Interviewer: The target is a FAS1 domain-containing protein: MHFIAVLILAALTLLHQASSSTDQLPSVIQLINKDERFTILALALQAIGVTEADDIEGPYTLFAPNDAAFNAVPRDVVEHLSDPKNVAELGELIAYHVIPEKAITAAQIQAMSLPTQLKTLTDASVTVSKDNNRIKVNDATVIASDIIAKNGIIHVIDKVLLPKAKSD

The starting minibinder is: MSERERERYERFPMFFLLQQHLKEMIAEKAEELIRSAERVERALEEDPERLAEDLEEFIRLARELSHMLEQEERFERYWERQ

Here is the predicted structure of the unmutated complex.
Amino acid sequence: MHFIAVLILAALTLLHQASSSTDQLPSVIQLINKDERFTILALALQAIGVTEADDIEGPYTLFAPNDAAFNAVPRDVVEHLSDPKNVAELGELIAYHVIPEKAITAAQIQAMSLPTQLKTLTDASVTVSKDNNRIKVNDATVIASDIIAKNGIIHVIDKVLLPKAKSD
Amino acid sequence: MSERERERYERFPMFFLLQQHLKEMIAEKAEELIRSAERVERALEEDPERLAEDLEEFIRLARELSHMLEQEERFERYWERQ
């Protein structure tokens, strides 16, 4: 048996043992990877190199666009963000959907003095507001809230959050 | 681009393009894993002090590739549901 073949077999054996499930609450990334609402988001996370092993320790808040939200993005923007040469820009877009260091519930958001800005993982903030008892993040609406994960909270939104284009 | 690929692109362009990127990443990771296995083999032959570090790197790459393959299989099944 060749050395490389033996080594690959040993790795497969170790990976089999390490894949044993636990009875812990799933992480944010684990939830995204399993939920059929977020197939495009899961692909985007994979494309930028974010895996379940690399999840942020937390706490954090994710405003997660569903697949319909991604399918509404203009085609030219989709083609740009999906180009492997622009993976860093896709990563920046995903980071714009994350509020670090706080797992913020819908009730906590509604108790804030709205509208207000929340700092994301990027250099930019999102504006959180309320419209007819619905939470808005920029121009997106939270359509399902308070999905609890081990390391954070997910709120489902109906539009992809696109940062403003740079000005002069 | 095949007719099947054109149809997928026209229906869900972001999903299609990101999946193609993932397939490229899988190929690149597989090549990286092979090179890492070669480094482990050289450590066994020439420098046992390096072996633990090189083996840990090989295992890390194997985990990454395994996750990518599992996700690619899930994403390919997405098309069957559409």

All structures here are computed rather than measured, so every effect on binding is a prediction.

What happens in the first trial, with binder edits Y9Q, A37V and R63Y, one in each helix?

Designer: The set is predicted to be damaging. Originally, Tyr9 hydrogen-bonds to target Glu79, Ala37 rests against target Ile4, and Arg63 against target Leu15. The variant cannot be placed reliably, so the cause is unclear. The starting sequence remains the working design.

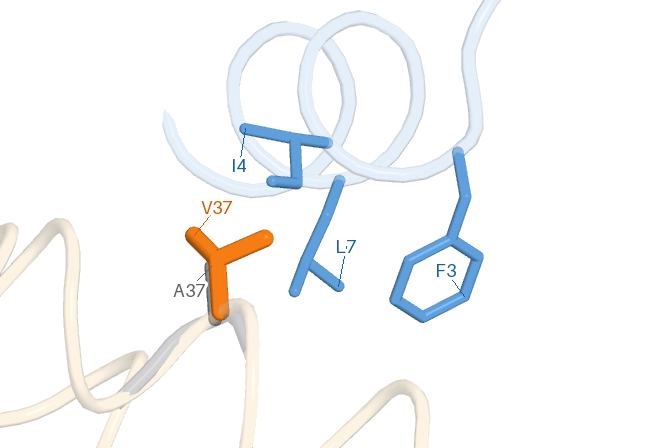
A37V, overlaid on the earlier pose, with the old side chain gray, the new one orange, and target Phe3, Ile4 and Leu7 blue. Each close-up shows one of several predicted models, with close polar atoms joined by dashes; the discussion ignores those that don't recur across predictions.

Interviewer: What about Y9K, F12H and F15L?

Designer: Together they are predicted to be damaging and are dropped. Besides Tyr9, they replace Phe12, a loop residue against target Asn71, and Phe15, which covers target Thr39, Ile40 and Leu43 from helix 2. No dependable pose shows what the replacements do.

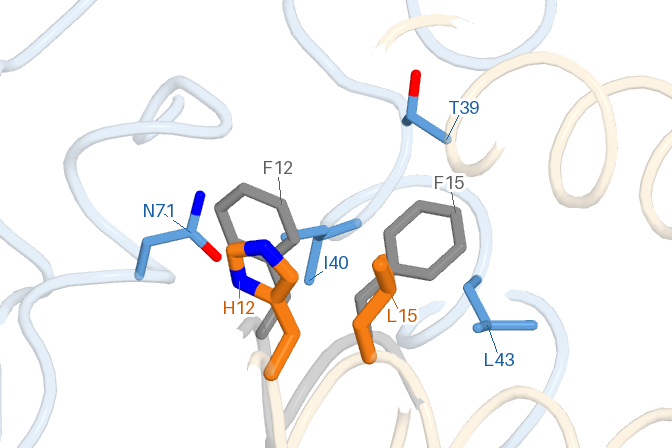
F15L and F12H with target Thr39, Ile40, Leu43 and Asn71.

Interviewer: And L22Y, in helix 2?

Designer: This edit is predicted to be strongly advantageous and joins the working design. Leu22 meets only target Leu43, whereas Tyr22 also reaches target Gln46, as does binder Phe75 now. The longer aromatic side chain probably suits a spot where a hydrophobic residue adjoins a polar amide.

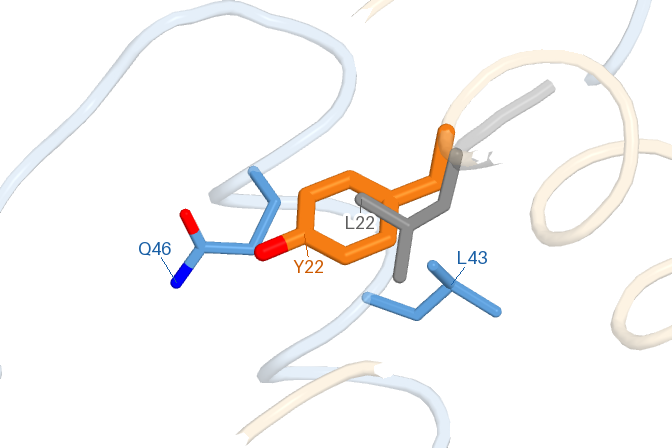
L22Y with target Leu43 and Gln46.

Interviewer: How do Y9A, L18S and R81T fare?

Designer: They are predicted to be severely damaging and are discarded. Leu18, in helix 2, nestles against target Leu43, Ala44 and Ser82, while the small, polar serine holds no lasting contact. Ala9 loses the hydrogen bond to target Glu79, and Thr81, in helix 3, lets go of target Glu36. Lost hydrophobic burial is a plausible cause, though no edit is isolated.

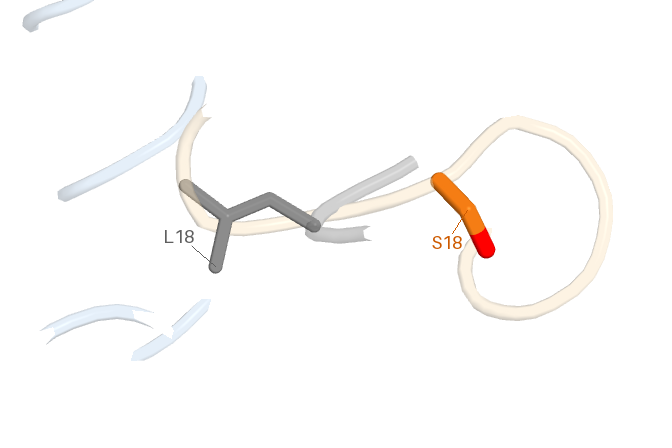
L18S, with the old binder overlaid on the new pose.

Interviewer: What does Q71K do in helix 3?

Designer: It is predicted to be tolerated, with no real gain, so Gln71 stays. Lysine trades a hydrogen bond to the backbone of target Asn33 for one to target Gln46. Binder Arg81 gains a salt bridge to target Glu36, while binder Arg74 loses contacts, so the changes may cancel.

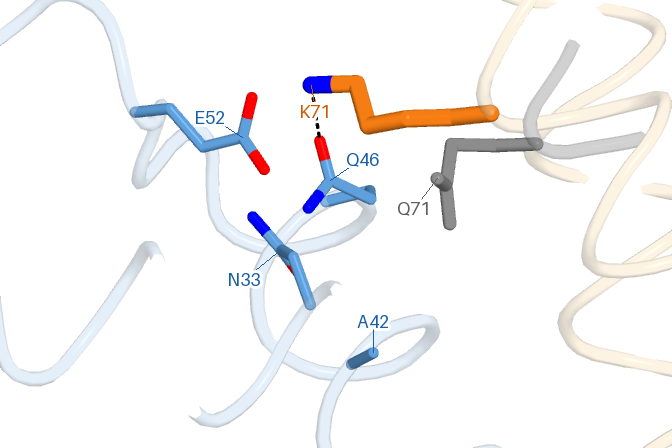
Q71K with target Asn33, Ala42, Gln46 and Glu52.

Interviewer: Suppose L18S comes with E41D and F75M?

Designer: That combination is predicted to be severely damaging and is not kept. Along with Leu18, it replaces Glu41, which lies against target Phe3 from helix 2, and Phe75, which spans target Thr39, Ala42, Leu43 and Gln46 from helix 3. The variant has no trustworthy placement, so its contacts cannot explain the result.

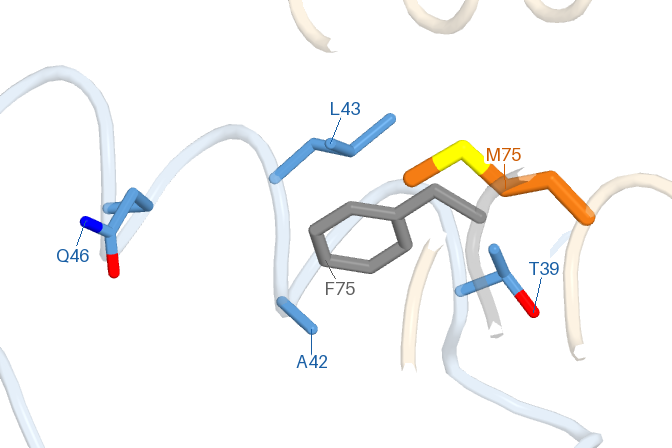
F75M with target Thr39, Ala42, Leu43 and Gln46.

Interviewer: How about H67F, in helix 3?

Designer: It is predicted to be advantageous, so the working design now carries Tyr22 and Phe67. His67 only grazes target Asn33, Gln46 and Glu52, while phenylalanine settles against Asn33 and Glu52. Binder Tyr22 and Gln71 also gain hydrogen bonds to target Gln46. The larger ring may seat this region better, even among polar neighbors.

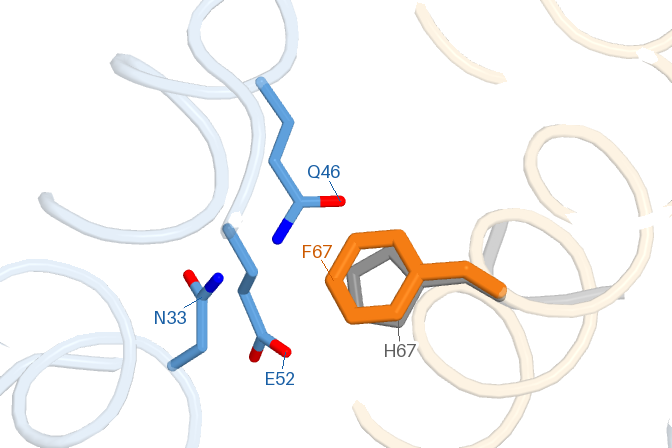
H67F with target Asn33, Gln46 and Glu52.

Interviewer: What does Q71K do with Phe67 present?

Designer: Here it is predicted to be damaging, and Gln71 stays. Either side chain hydrogen-bonds to target Gln46, but with lysine, binder Tyr22 loses its own bond to that residue, and binder Arg74 loses its bond to the backbone of target Asn33. Lysine seems to disturb the surrounding network.

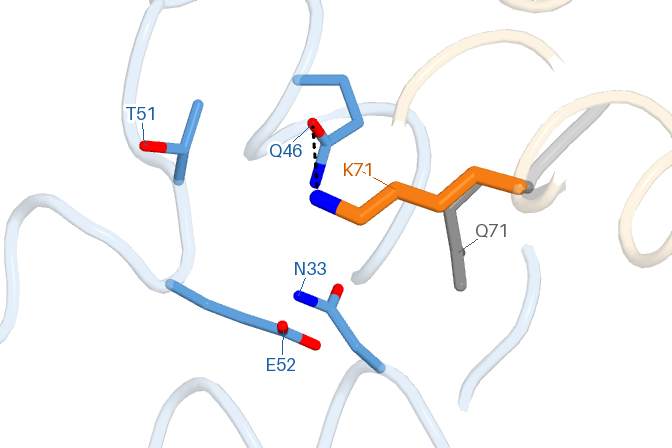
Q71K with target Asn33, Gln46, Thr51 and Glu52.

Interviewer: And L18A, E41K and F67Y together?

Designer: These are predicted to be severely damaging and are set aside. Ala18 keeps only target Leu43, and Lys41 keeps target Phe3 but loses Ile4. Tyr67 makes hydrogen bonds to target Asn33 and Glu52, while binder Tyr22 loses its bond to target Gln46. The new bonds apparently cannot offset the losses, although the blame cannot be divided.

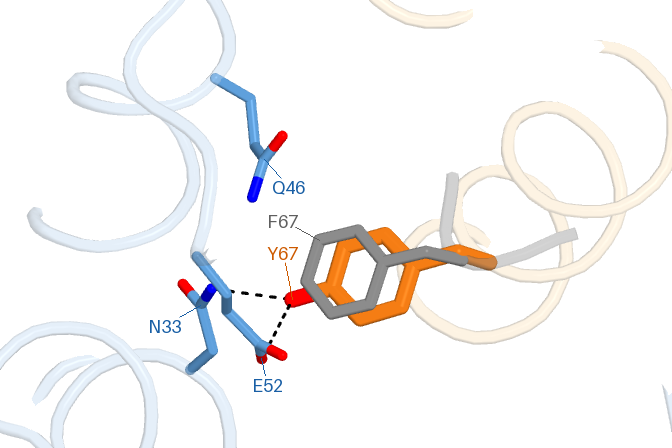
F67Y with target Asn33, Gln46 and Glu52.

Interviewer: What comes of F15I, S66V and Y78L?

Designer: The trio is predicted to be damaging, leaving the working design unchanged. In helix 3, Val66 gains packing against target Leu12 and Leu15, but Leu78, still beside target Thr39, lacks tyrosine's hydrogen bond to target Asn71. Ile15 retains only target Ile40, and binder Glu10 loses its salt bridge to target Arg75. Those losses presumably outweigh the gain.

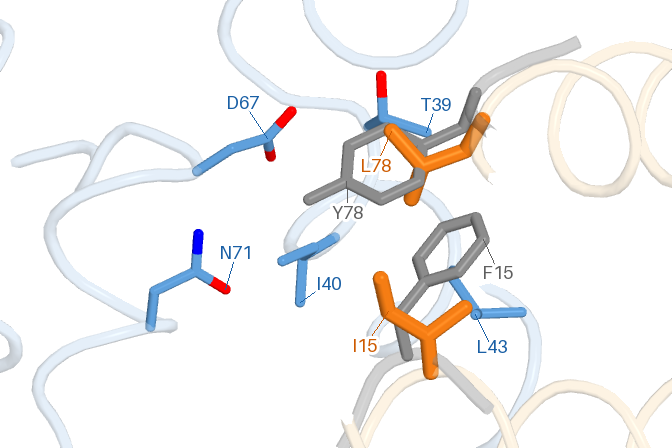
Y78L and F15I with target Thr39, Ile40, Leu43, Asp67 and Asn71.

Interviewer: What about L65P?

Designer: Proline there is predicted to be damaging and is dropped. Leu65 merely brushes target Leu12, and Pro65 has no stable contact. Binder Leu33 and Ala37 also lose touch with target Ile8. Proline lacks the backbone hydrogen a helix relies on, so it may distort helix 3 and shift its neighbor.

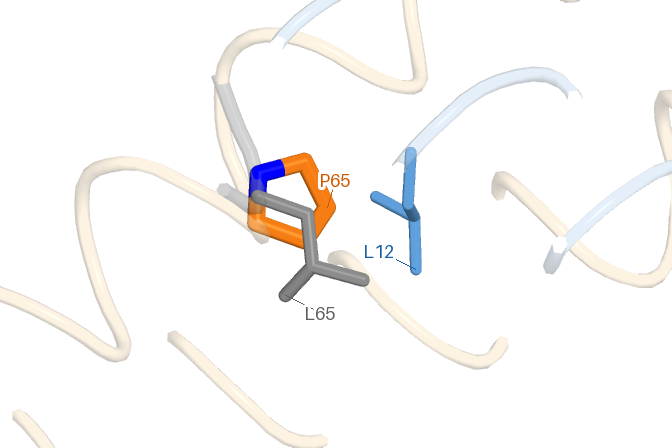
L65P with target Leu12.

Interviewer: How does F12W fare in the loop?

Designer: It is predicted to be damaging, so Phe12 remains. Tryptophan keeps the contact with target Asn71 and adds Ile40, but binder Tyr78 and Arg81 lose their hydrogen bonds to target Asn71 and Thr39, respectively. The bulkier ring may crowd these polar pairs.

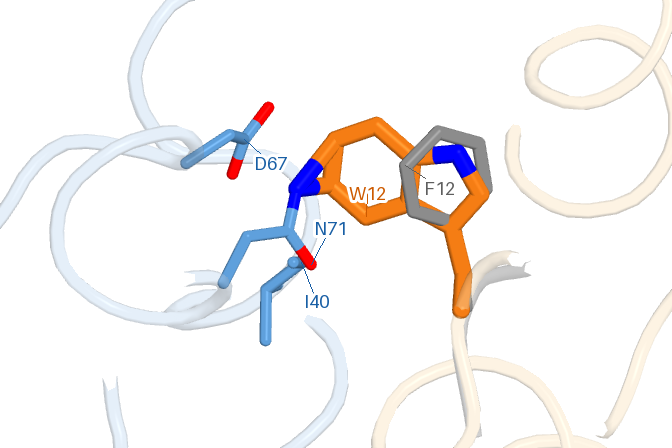
F12W with target Ile40, Asp67 and Asn71.

Interviewer: And L44M, in helix 2?

Designer: Methionine is predicted to be tolerated, essentially neutral, and Leu44 stays. Both lie against target Phe3, suggesting that either hydrophobic side chain serves.

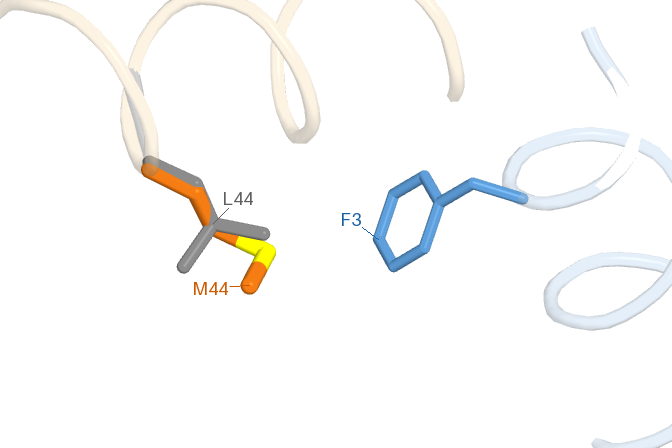
L44M with target Phe3.

Interviewer: What does A37R do in the same helix?

Designer: This edit is also predicted to be tolerated, without a benefit, and is not adopted. Ala37 touches target Ile4 and Ile8, whereas arginine meets target Phe3. Binder Val40 switches from target Leu7 to Val6, and binder Leu55 picks up target Leu9 and Ala10. The target's N-terminal helix appears to allow an alternative fit.

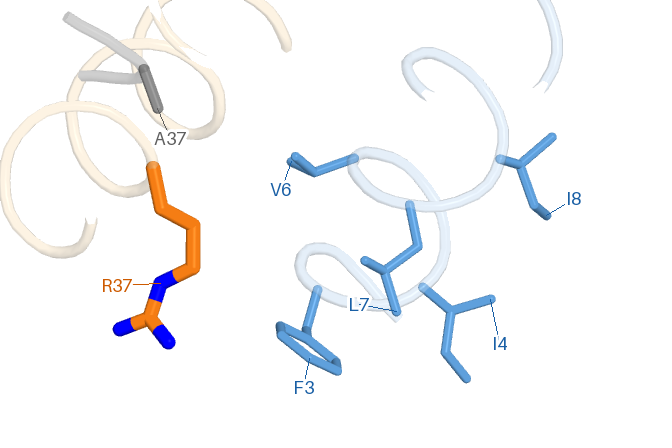
A37R with target Phe3, Ile4, Val6, Leu7 and Ile8.

Interviewer: What happens with F15A, Q71K and F75Y?

Designer: The set is predicted to be advantageous, and all three enter the working design. Tyr75 preserves phenylalanine's packing and adds hydrogen bonds to target Asn33 and Gln46. Lys71 only skims the target, and binder positions 71 and 22 both lose their bonds to Gln46. Ala15 keeps just target Ile40, while binder Met14 and Gln19 gain contacts with target Ile40 and Leu43, respectively. Tyr75 plausibly takes over the polar network while neighbors compensate for the missing Phe15 ring, but no edit can be credited alone.

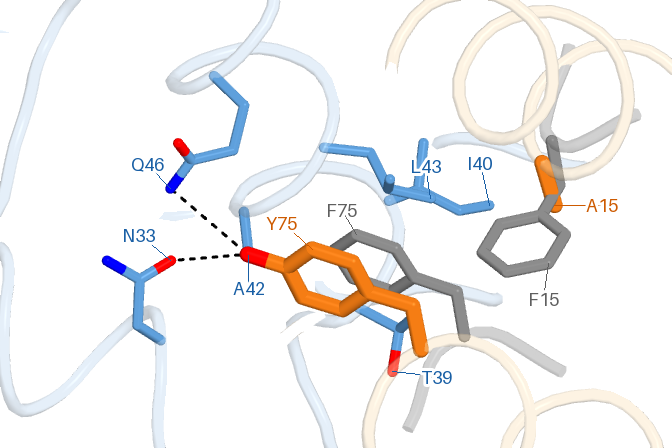
F75Y and F15A with target Asn33, Thr39, Ile40, Ala42, Leu43 and Gln46.

Interviewer: Which design comes out best overall?

Designer: The one carrying F15A, L22Y, H67F, Q71K and F75Y, a combination predicted to be strongly advantageous over the start: MSERERERYERFPMAFLLQQHYKEMIAEKAEELIRSAERVERALEEDPERLAEDLEEFIRLARELSFMLEKEERYERYWERQ

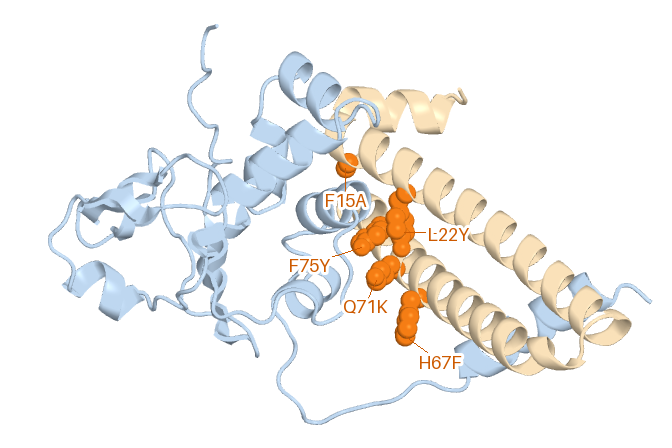
The final complex, with the target pale blue, the binder pale orange, and side chains that differ from the start as orange spheres.

Interviewer: What does this target want from a binder?

Designer: The predictions favor aromatic side chains around target Leu43, Gln46 and Asn33. Binder Tyr22 and Phe67 each have support from a single edit, while Tyr75, pairing a ring with hydrogen bonds, has support only in combination. They also favor keeping a sizable hydrophobic residue at binder position 18 and the hydrogen-bonding Tyr9 and Tyr78, though these are only ever changed alongside others.

Contacts with the target's hydrophobic N-terminal helix look more forgiving at binder positions 37 and 44. Binder positions 15 and 71 depend on context: alanine and lysine are accepted together with Tyr75. The predictions argue against shrinking Leu18, enlarging Phe12 to tryptophan, or putting proline at position 65, and against adding contacts at the cost of hydrogen bonds that nothing replaces.